User: What is the target, and where does the binder sit?

Reply: It is a bacterial DUF7700 domain-containing protein, possibly just one domain of it. The binder, a nanobody, sits against a mostly helical surface where hydrophobic side chains lie among charged ones.

User: Here are the sequences, each numbered sequentially, without an antibody scheme.

Target: MSLSRTFEAGNIWLTVEYRHFGGDEGYDIRVYSRINGNPRQILRFDCFRYQPHYHYDPLGRDERVELAGYGMSDAILWTLKQLTYHLPEMLTQAGYPDVAAGVQPEAVREAVAKLEEHLTAVLGRS

Starting nanobody: QVQLVESGGGLVQAEGSLRLSCLVSGDKFSTLELGWYRQAPGKQREFVARIRVVSGIKYADSVRGRFTISKDNSKKTLYLQMGSLQPEDTAVYYCRLVFLGSYWGQGTQVTVSS

Folding the sequences together gives this model.
Amino acid sequence: MSLSRTFEAGNIWLTVEYRHFGGDEGYDIRVYSRINGNPRQILRFDCFRYQPHYHYDPLGRDERVELAGYGMSDAILWTLKQLTYHLPEMLTQAGYPDVAAGVQPEAVREAVAKLEEHLTAVLGRS
Amino acid sequence: QVQLVESGGGLVQAEGSLRLSCLVSGDKFSTLELGWYRQAPGKQREFVARIRVVSGIKYADSVRGRFTISKDNSKKTLYLQMGSLQPEDTAVYYCRLVFLGSYWGQGTQVTVSS
Repeated sequence: MSLSRTFEAGNIWLTVEYRHFGGDEGYDIRVYSRINGNPRQILRFDCFRYQPHYHYDPLGRDERVELAGYGMSDAILWTLKQLTYHLPEMLTQAGYPDVAAGVQPEAVREAVAKLEEHLTAVLGRS
Repeated sequence: QVQLVESGGGLVQAEGSLRLSCLVSGDKFSTLELGWYRQAPGKQREFVARIRVVSGIKYADSVRGRFTISKDNSKKTLYLQMGSLQPEDTAVYYCRLVFLGSYWGQGTQVTVSS
């Protein structure tokens, strides 16, 4: 099973996991909320070494966007900024405006800071 | 490859000031963390200050109010402005960068005379 970490932030939660997938690898950061009582992955950021990208509504409509020209570190930094400053806009584009409306900015900032602390510790161990 | 070069150390009298610089060479300056650590003779390396993308600036208790960390992205340079220096601030000061690994500079000596 994966070595996933979870960070609660009001009406959403974040997960992070290091993945190996299709000859690629990197940090998989996901945003979840409960929809009609069930966990729903609304966003996924695949901060991969070779083909970093992200998904709106990955288990439904699955709109994939490439982070062309990014490396793993740049993809991680970009993701942290999106989660901190642009999460409601991304949730809305994923098709979940009610989830976006419920976002608690300070709870999200605190959760993303804990995610940053985790990533800094893991990446600083080499 | 990333290389860190510290400068600005030297001998200064107590209550004096110094500004340390850390030039980051390589393709990118954008990192998860940039920071300063120091090591006095016979002691373990200790945290001084750092800057992160989300959580921002943090200082060790022993330097808060006296030292200021900053960076200039256009010059790819991290700074440490040190004021009200005391003999116990005497140490080799190291720049640290966290990227895909942890990178350290060679250090710059700061000596504070009484």

Reply: The structures and binding outcomes are all predictions, not measurements. Each step is compared with the parent sequence, the best design so far.

User: What does L32D/V98L do?

Reply: Computed binding drops sharply, and no reliable pose emerges. In the parent, CDR1's L32 rests against target L77, L119 and L123, and CDR3's V98 against T120 and L123. Burying aspartate among leucines is probably costly, though either swap could be responsible.

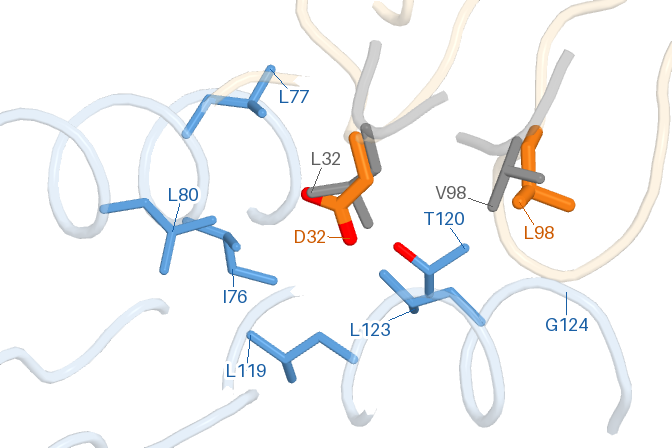
L32D/V98L near target L77, L119, T120 and L123, with old side chains gray, new ones orange and target residues blue. Each close-up shows one of several predicted models, with close polar atoms joined by dashes; the text goes by what most predictions agree on, which may be fewer bonds.

User: And R52L/V98I?

Reply: It comes out far behind in the prediction, again without a dependable pose. Leucine removes the charge from CDR2's R52, which lies against target E116 and T120, while isoleucine may crowd position 98.

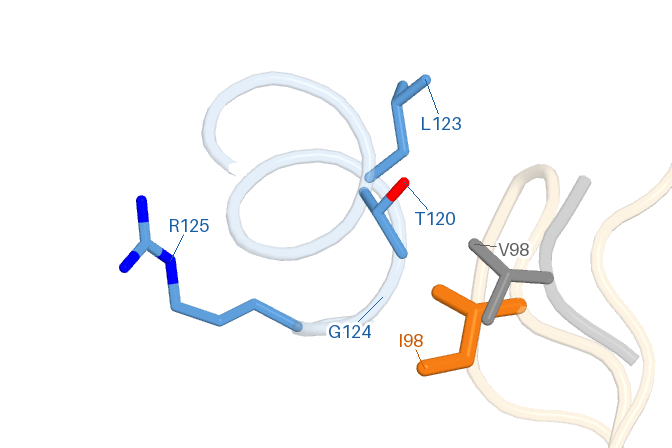
V98I laid onto the parent's pose, near target T120, L123 and G124.

User: What about K28H/T31A, in CDR1?

Reply: Computed binding goes up, making this the parent sequence. H28 gives up lysine's salt bridge to target D74, and A31, like threonine, only grazes target L77. In CDR3, V98 gains contact with target G124 and L100 with S73, so the benefit may be indirect.

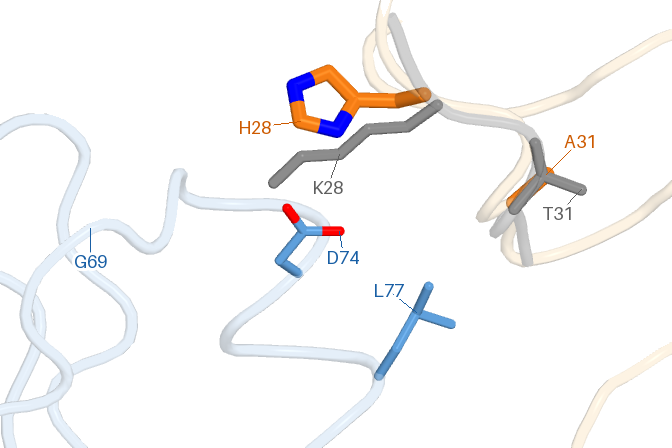
K28H/T31A near target D74 and L77.

User: How does R96P/L100R fare in CDR3?

Reply: It falls behind in the prediction. Proline cannot supply R96's hydrogen bond to the target's G124 backbone. R100 trades contacts with target M72 and S73 for a backbone bond to L123, but brings its charge near target R49, which probably repels it.

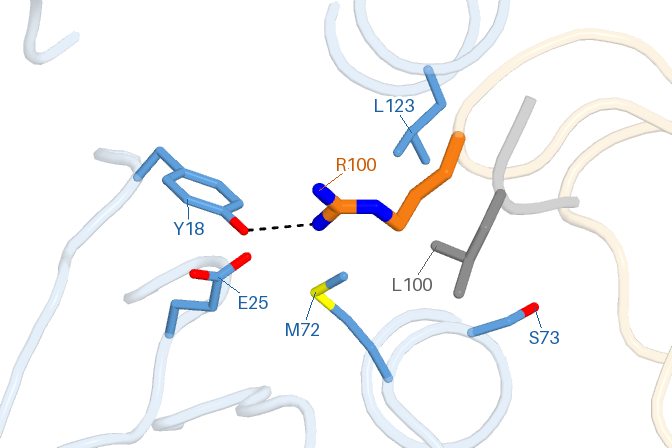
L100R near target M72, S73 and L123.

User: And V54I/F99I?

Reply: Computed binding rises steeply, and both swaps enter the parent sequence. In CDR2, I54 keeps valine's contacts with target L80, V112, A113 and E116, adding T84 and a backbone hydrogen bond to R109. I99 loosens phenylalanine's contact with target S73, while neighboring L100 gains target L123. Fuller packing at 54 may help, but the swaps share the credit.

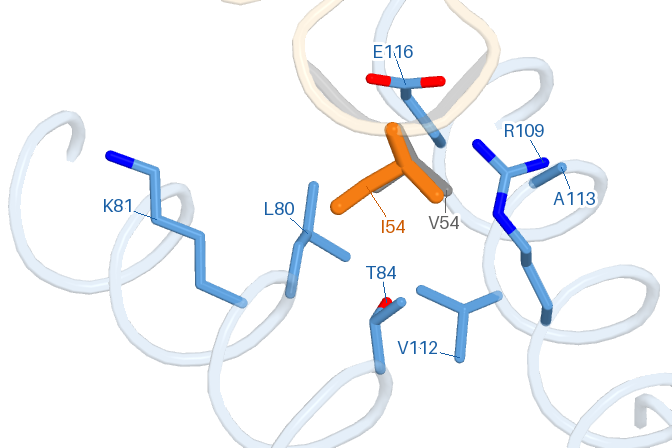
V54I among target L80, T84, R109, V112, A113 and E116.

User: What happens with V98F/G101T?

Reply: The prediction puts it far behind. F98 touches the same target residues as valine, but CDR3's T101 loses glycine's backbone bond to target L123. The binder's L32 and E33 also lose contacts, suggesting that added bulk displaces them.

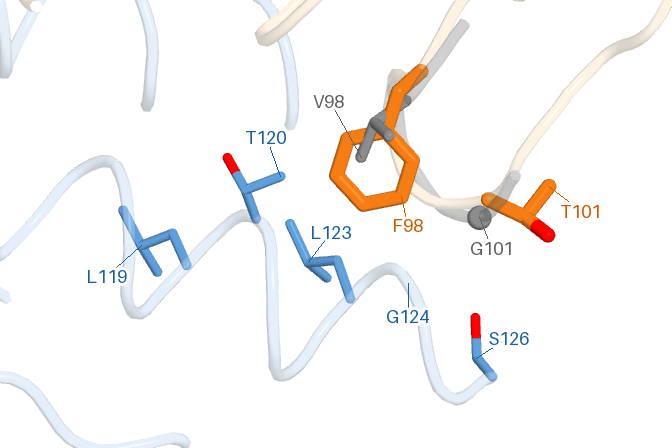
V98F/G101T near target T120, L123, G124 and S126.

User: What about R52Q/S55A, in CDR2?

Reply: Computed binding holds level, so the parent stays. Q52 still touches target E116. A55 loses serine's side-chain hydrogen bond to E116 but keeps the backbone one and meets target A113 and E117. A new salt bridge from binder R50 to E117 may offset this and I54's lost contacts.

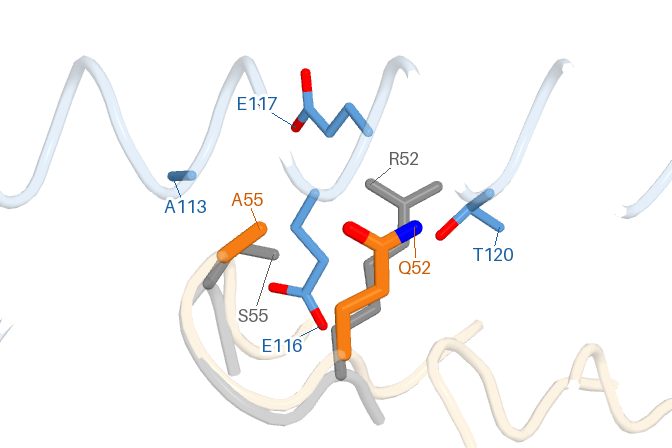
R52Q/S55A near target A113, E116 and E117.

User: And R52K/G101D?

Reply: Computed binding goes down a long way. K52 adds a salt bridge to target E117 and a hydrogen bond to T120. D101 bonds to target S126 but loses the backbone link to L123, and binder S102 lets go of target G124. Disturbing CDR3 may outweigh the new bonds.

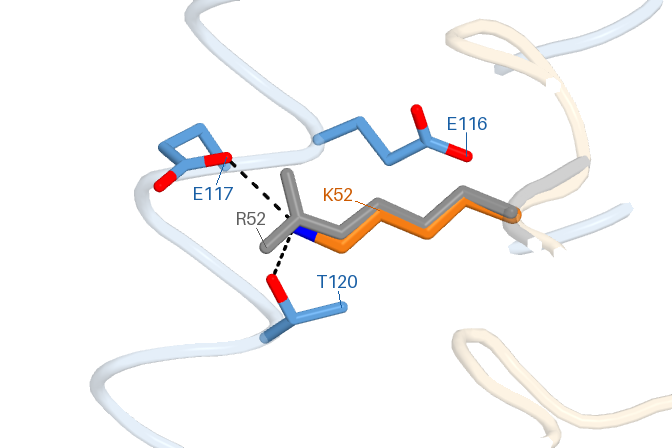
R52K near target E116, E117 and T120.

User: How does S30N/I54V do?

Reply: It comes out about even in the prediction, leaving the parent in place. CDR1's N30, like serine, just brushes target L77. V54 gives up target L80, T84 and R109, so isoleucine's extra contacts appear dispensable here.

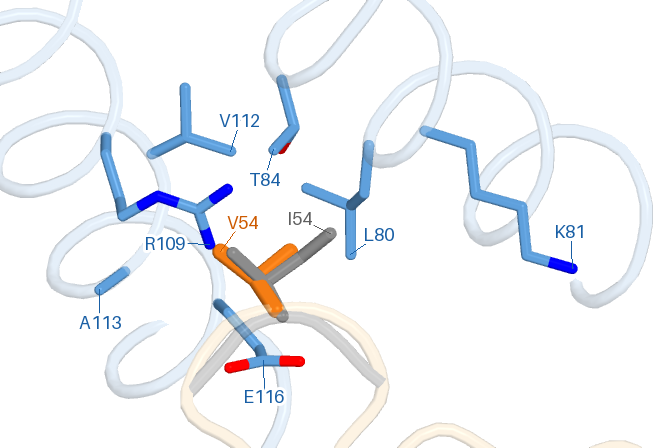
I54V near target L80, T84, R109 and V112.

User: What does A31D/S55K do?

Reply: Computed binding falls steeply, with no trustworthy pose. Aspartate puts a charge where alanine skims target L77. Lysine might seem suited to target E116, but it removes serine's hydroxyl and may be too long to fit.

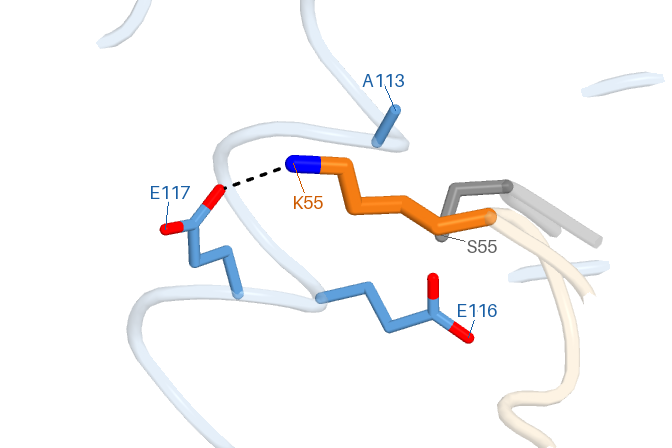
S55K near target A113, E116 and E117.

User: And V98T/S102R, in CDR3?

Reply: This pair lands far behind in the prediction. The more polar T98 loses contact with target G124. R102 touches G124 but lacks serine's hydrogen bonds to it and to target S126. Binder R96 loses its G124 bond too, suggesting a loosened loop.

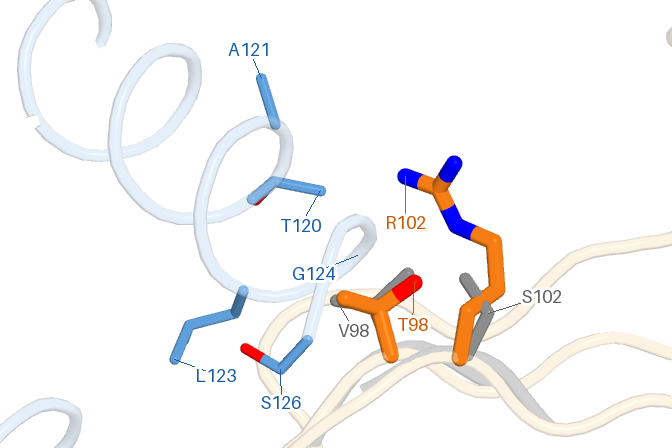
V98T/S102R near target T120, L123, G124 and S126.

User: What about S30K/I54L?

Reply: Computed binding suffers a large drop. K30 only brushes target D74 and L77, while L54 loses T84, A113 and the bond to R109. Valine sheds contacts without a similar penalty, so leucine's different branching, or the lysine, may be the cause.

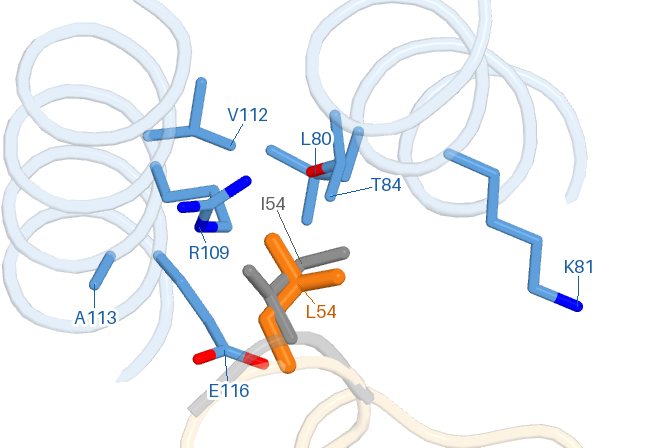
I54L near target L80, T84, R109, V112 and A113.

User: And I54N/G101S?

Reply: It trails far behind in the prediction, with no settled pose. Asparagine brings a polar amide to target L80 and V112, and serine replaces the glycine bonded to target L123. Either could be disruptive.

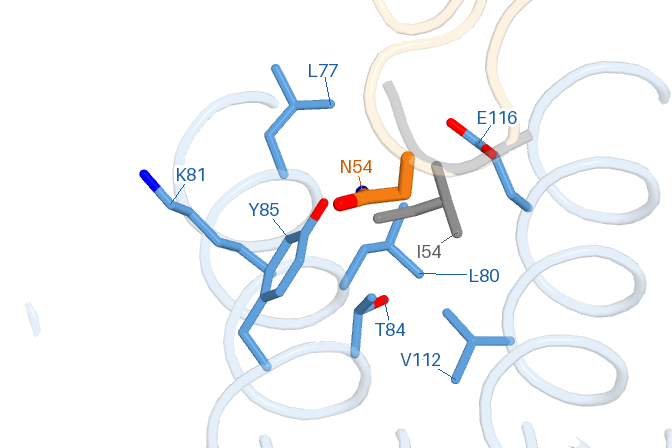
I54N near target L80, T84, V112 and E116.

User: How does I54V/S55L fare?

Reply: Computed binding goes sharply down. V54 sheds the same contacts as before, and L55 touches target A113 but loses the side-chain bond to E116. Since I54V is tolerated alongside S30N, and alanine at 55 alongside R52Q, leucine's bulk is the likelier problem.

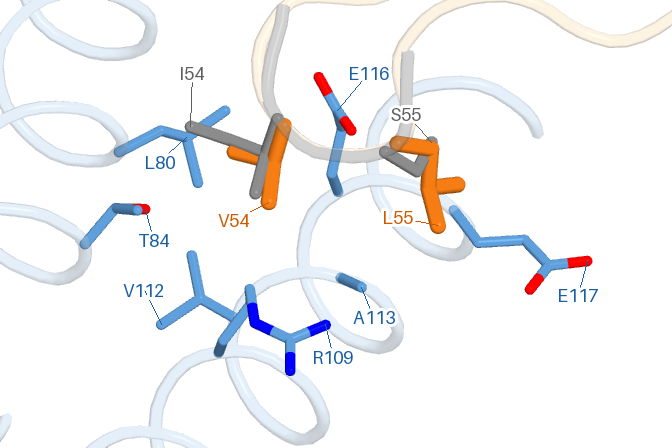
I54V/S55L near target V112, A113, E116 and E117.

User: What about R96I/S102A?

Reply: The prediction places it behind the parent. Neither new side chain can hydrogen-bond to the target's G124 backbone as arginine and serine do, and the backbone link to target S126 goes too. That probably weakens CDR3's hold.

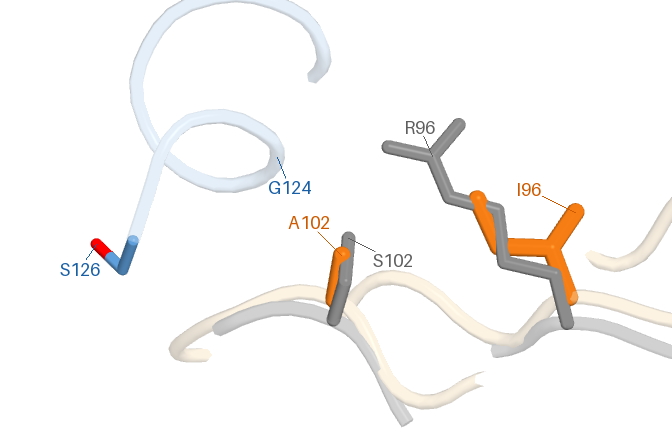
R96I/S102A near target G124 and S126.

User: And V53L/I99L?

Reply: Computed binding is essentially unchanged, and the parent stays. CDR2's L53 keeps target K81 and the backbone bond to E116, adding L77 and L80. L99 settles against target S73 and L77, where isoleucine makes only glancing contacts. The extra packing brings no evident gain.

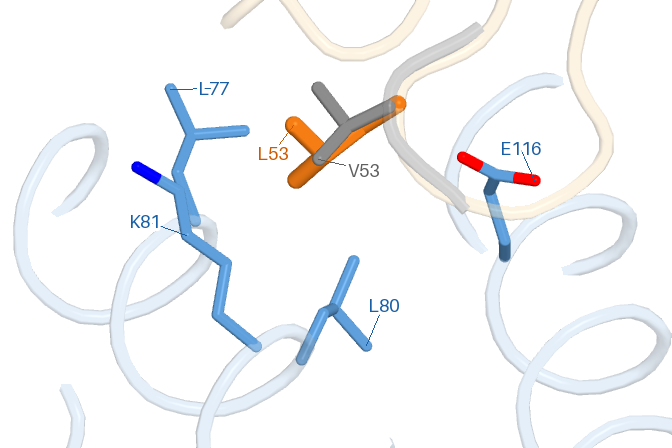
V53L near target L77, L80, K81 and E116.

User: What does I99R/L100N do?

Reply: It comes out ahead in the prediction and becomes the parent sequence. R99 turns a marginal contact into a backbone hydrogen bond with target S73 and a salt bridge with D74. N100 largely gives up leucine's contacts with target M72, S73 and L123. Charge pairing plausibly drives the gain, though neither swap appears alone.

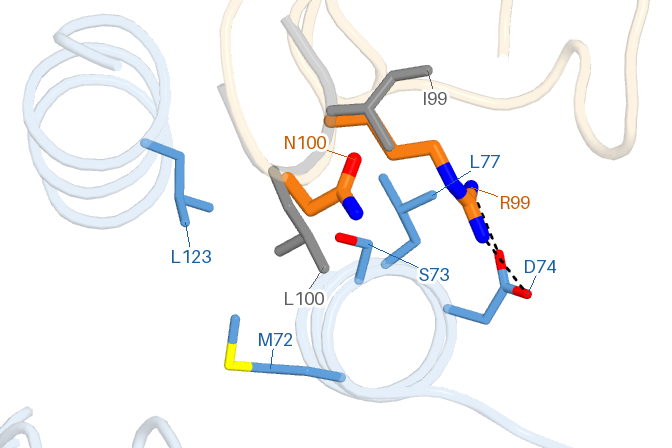
I99R/L100N near target M72, S73, D74 and L123.

User: Which design is best overall?

Reply: The one carrying K28H/T31A/V54I/F99R/L100N, which is far ahead of the start in computed binding and has a confidently predicted interface.

Final nanobody: QVQLVESGGGLVQAEGSLRLSCLVSGDHFSALELGWYRQAPGKQREFVARIRVISGIKYADSVRGRFTISKDNSKKTLYLQMGSLQPEDTAVYYCRLVRNGSYWGQGTQVTVSS

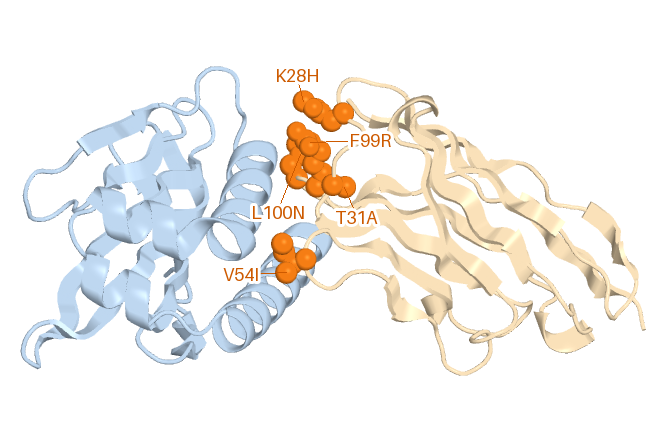
The final complex, with the target pale blue, the binder pale orange and side chains that differ from the start as orange spheres.

User: So what does this target want from a binder?

Reply: The predictions favor hydrophobic contacts framed by hydrogen bonds, though paired swaps leave individual contributions uncertain. In CDR1, they favor L32 against target L77 and L123. In CDR2, they favor valine or leucine at 53, isoleucine or valine at 54 against target V112 and A113, and a small residue at 55, with the backbone of all three bonding to target E116.

In CDR3, they favor V98 against target T120 and L123, G101 bonding to L123, R96 and S102 bonding to the G124 backbone, and arginine at 99 pairing with target D74.

They argue against charge at binder position 32, leucine or asparagine at 54, bulk at 55, arginine at 100 near target R49, and replacing V98 or G101. Extra contacts alone do not guarantee better computed binding.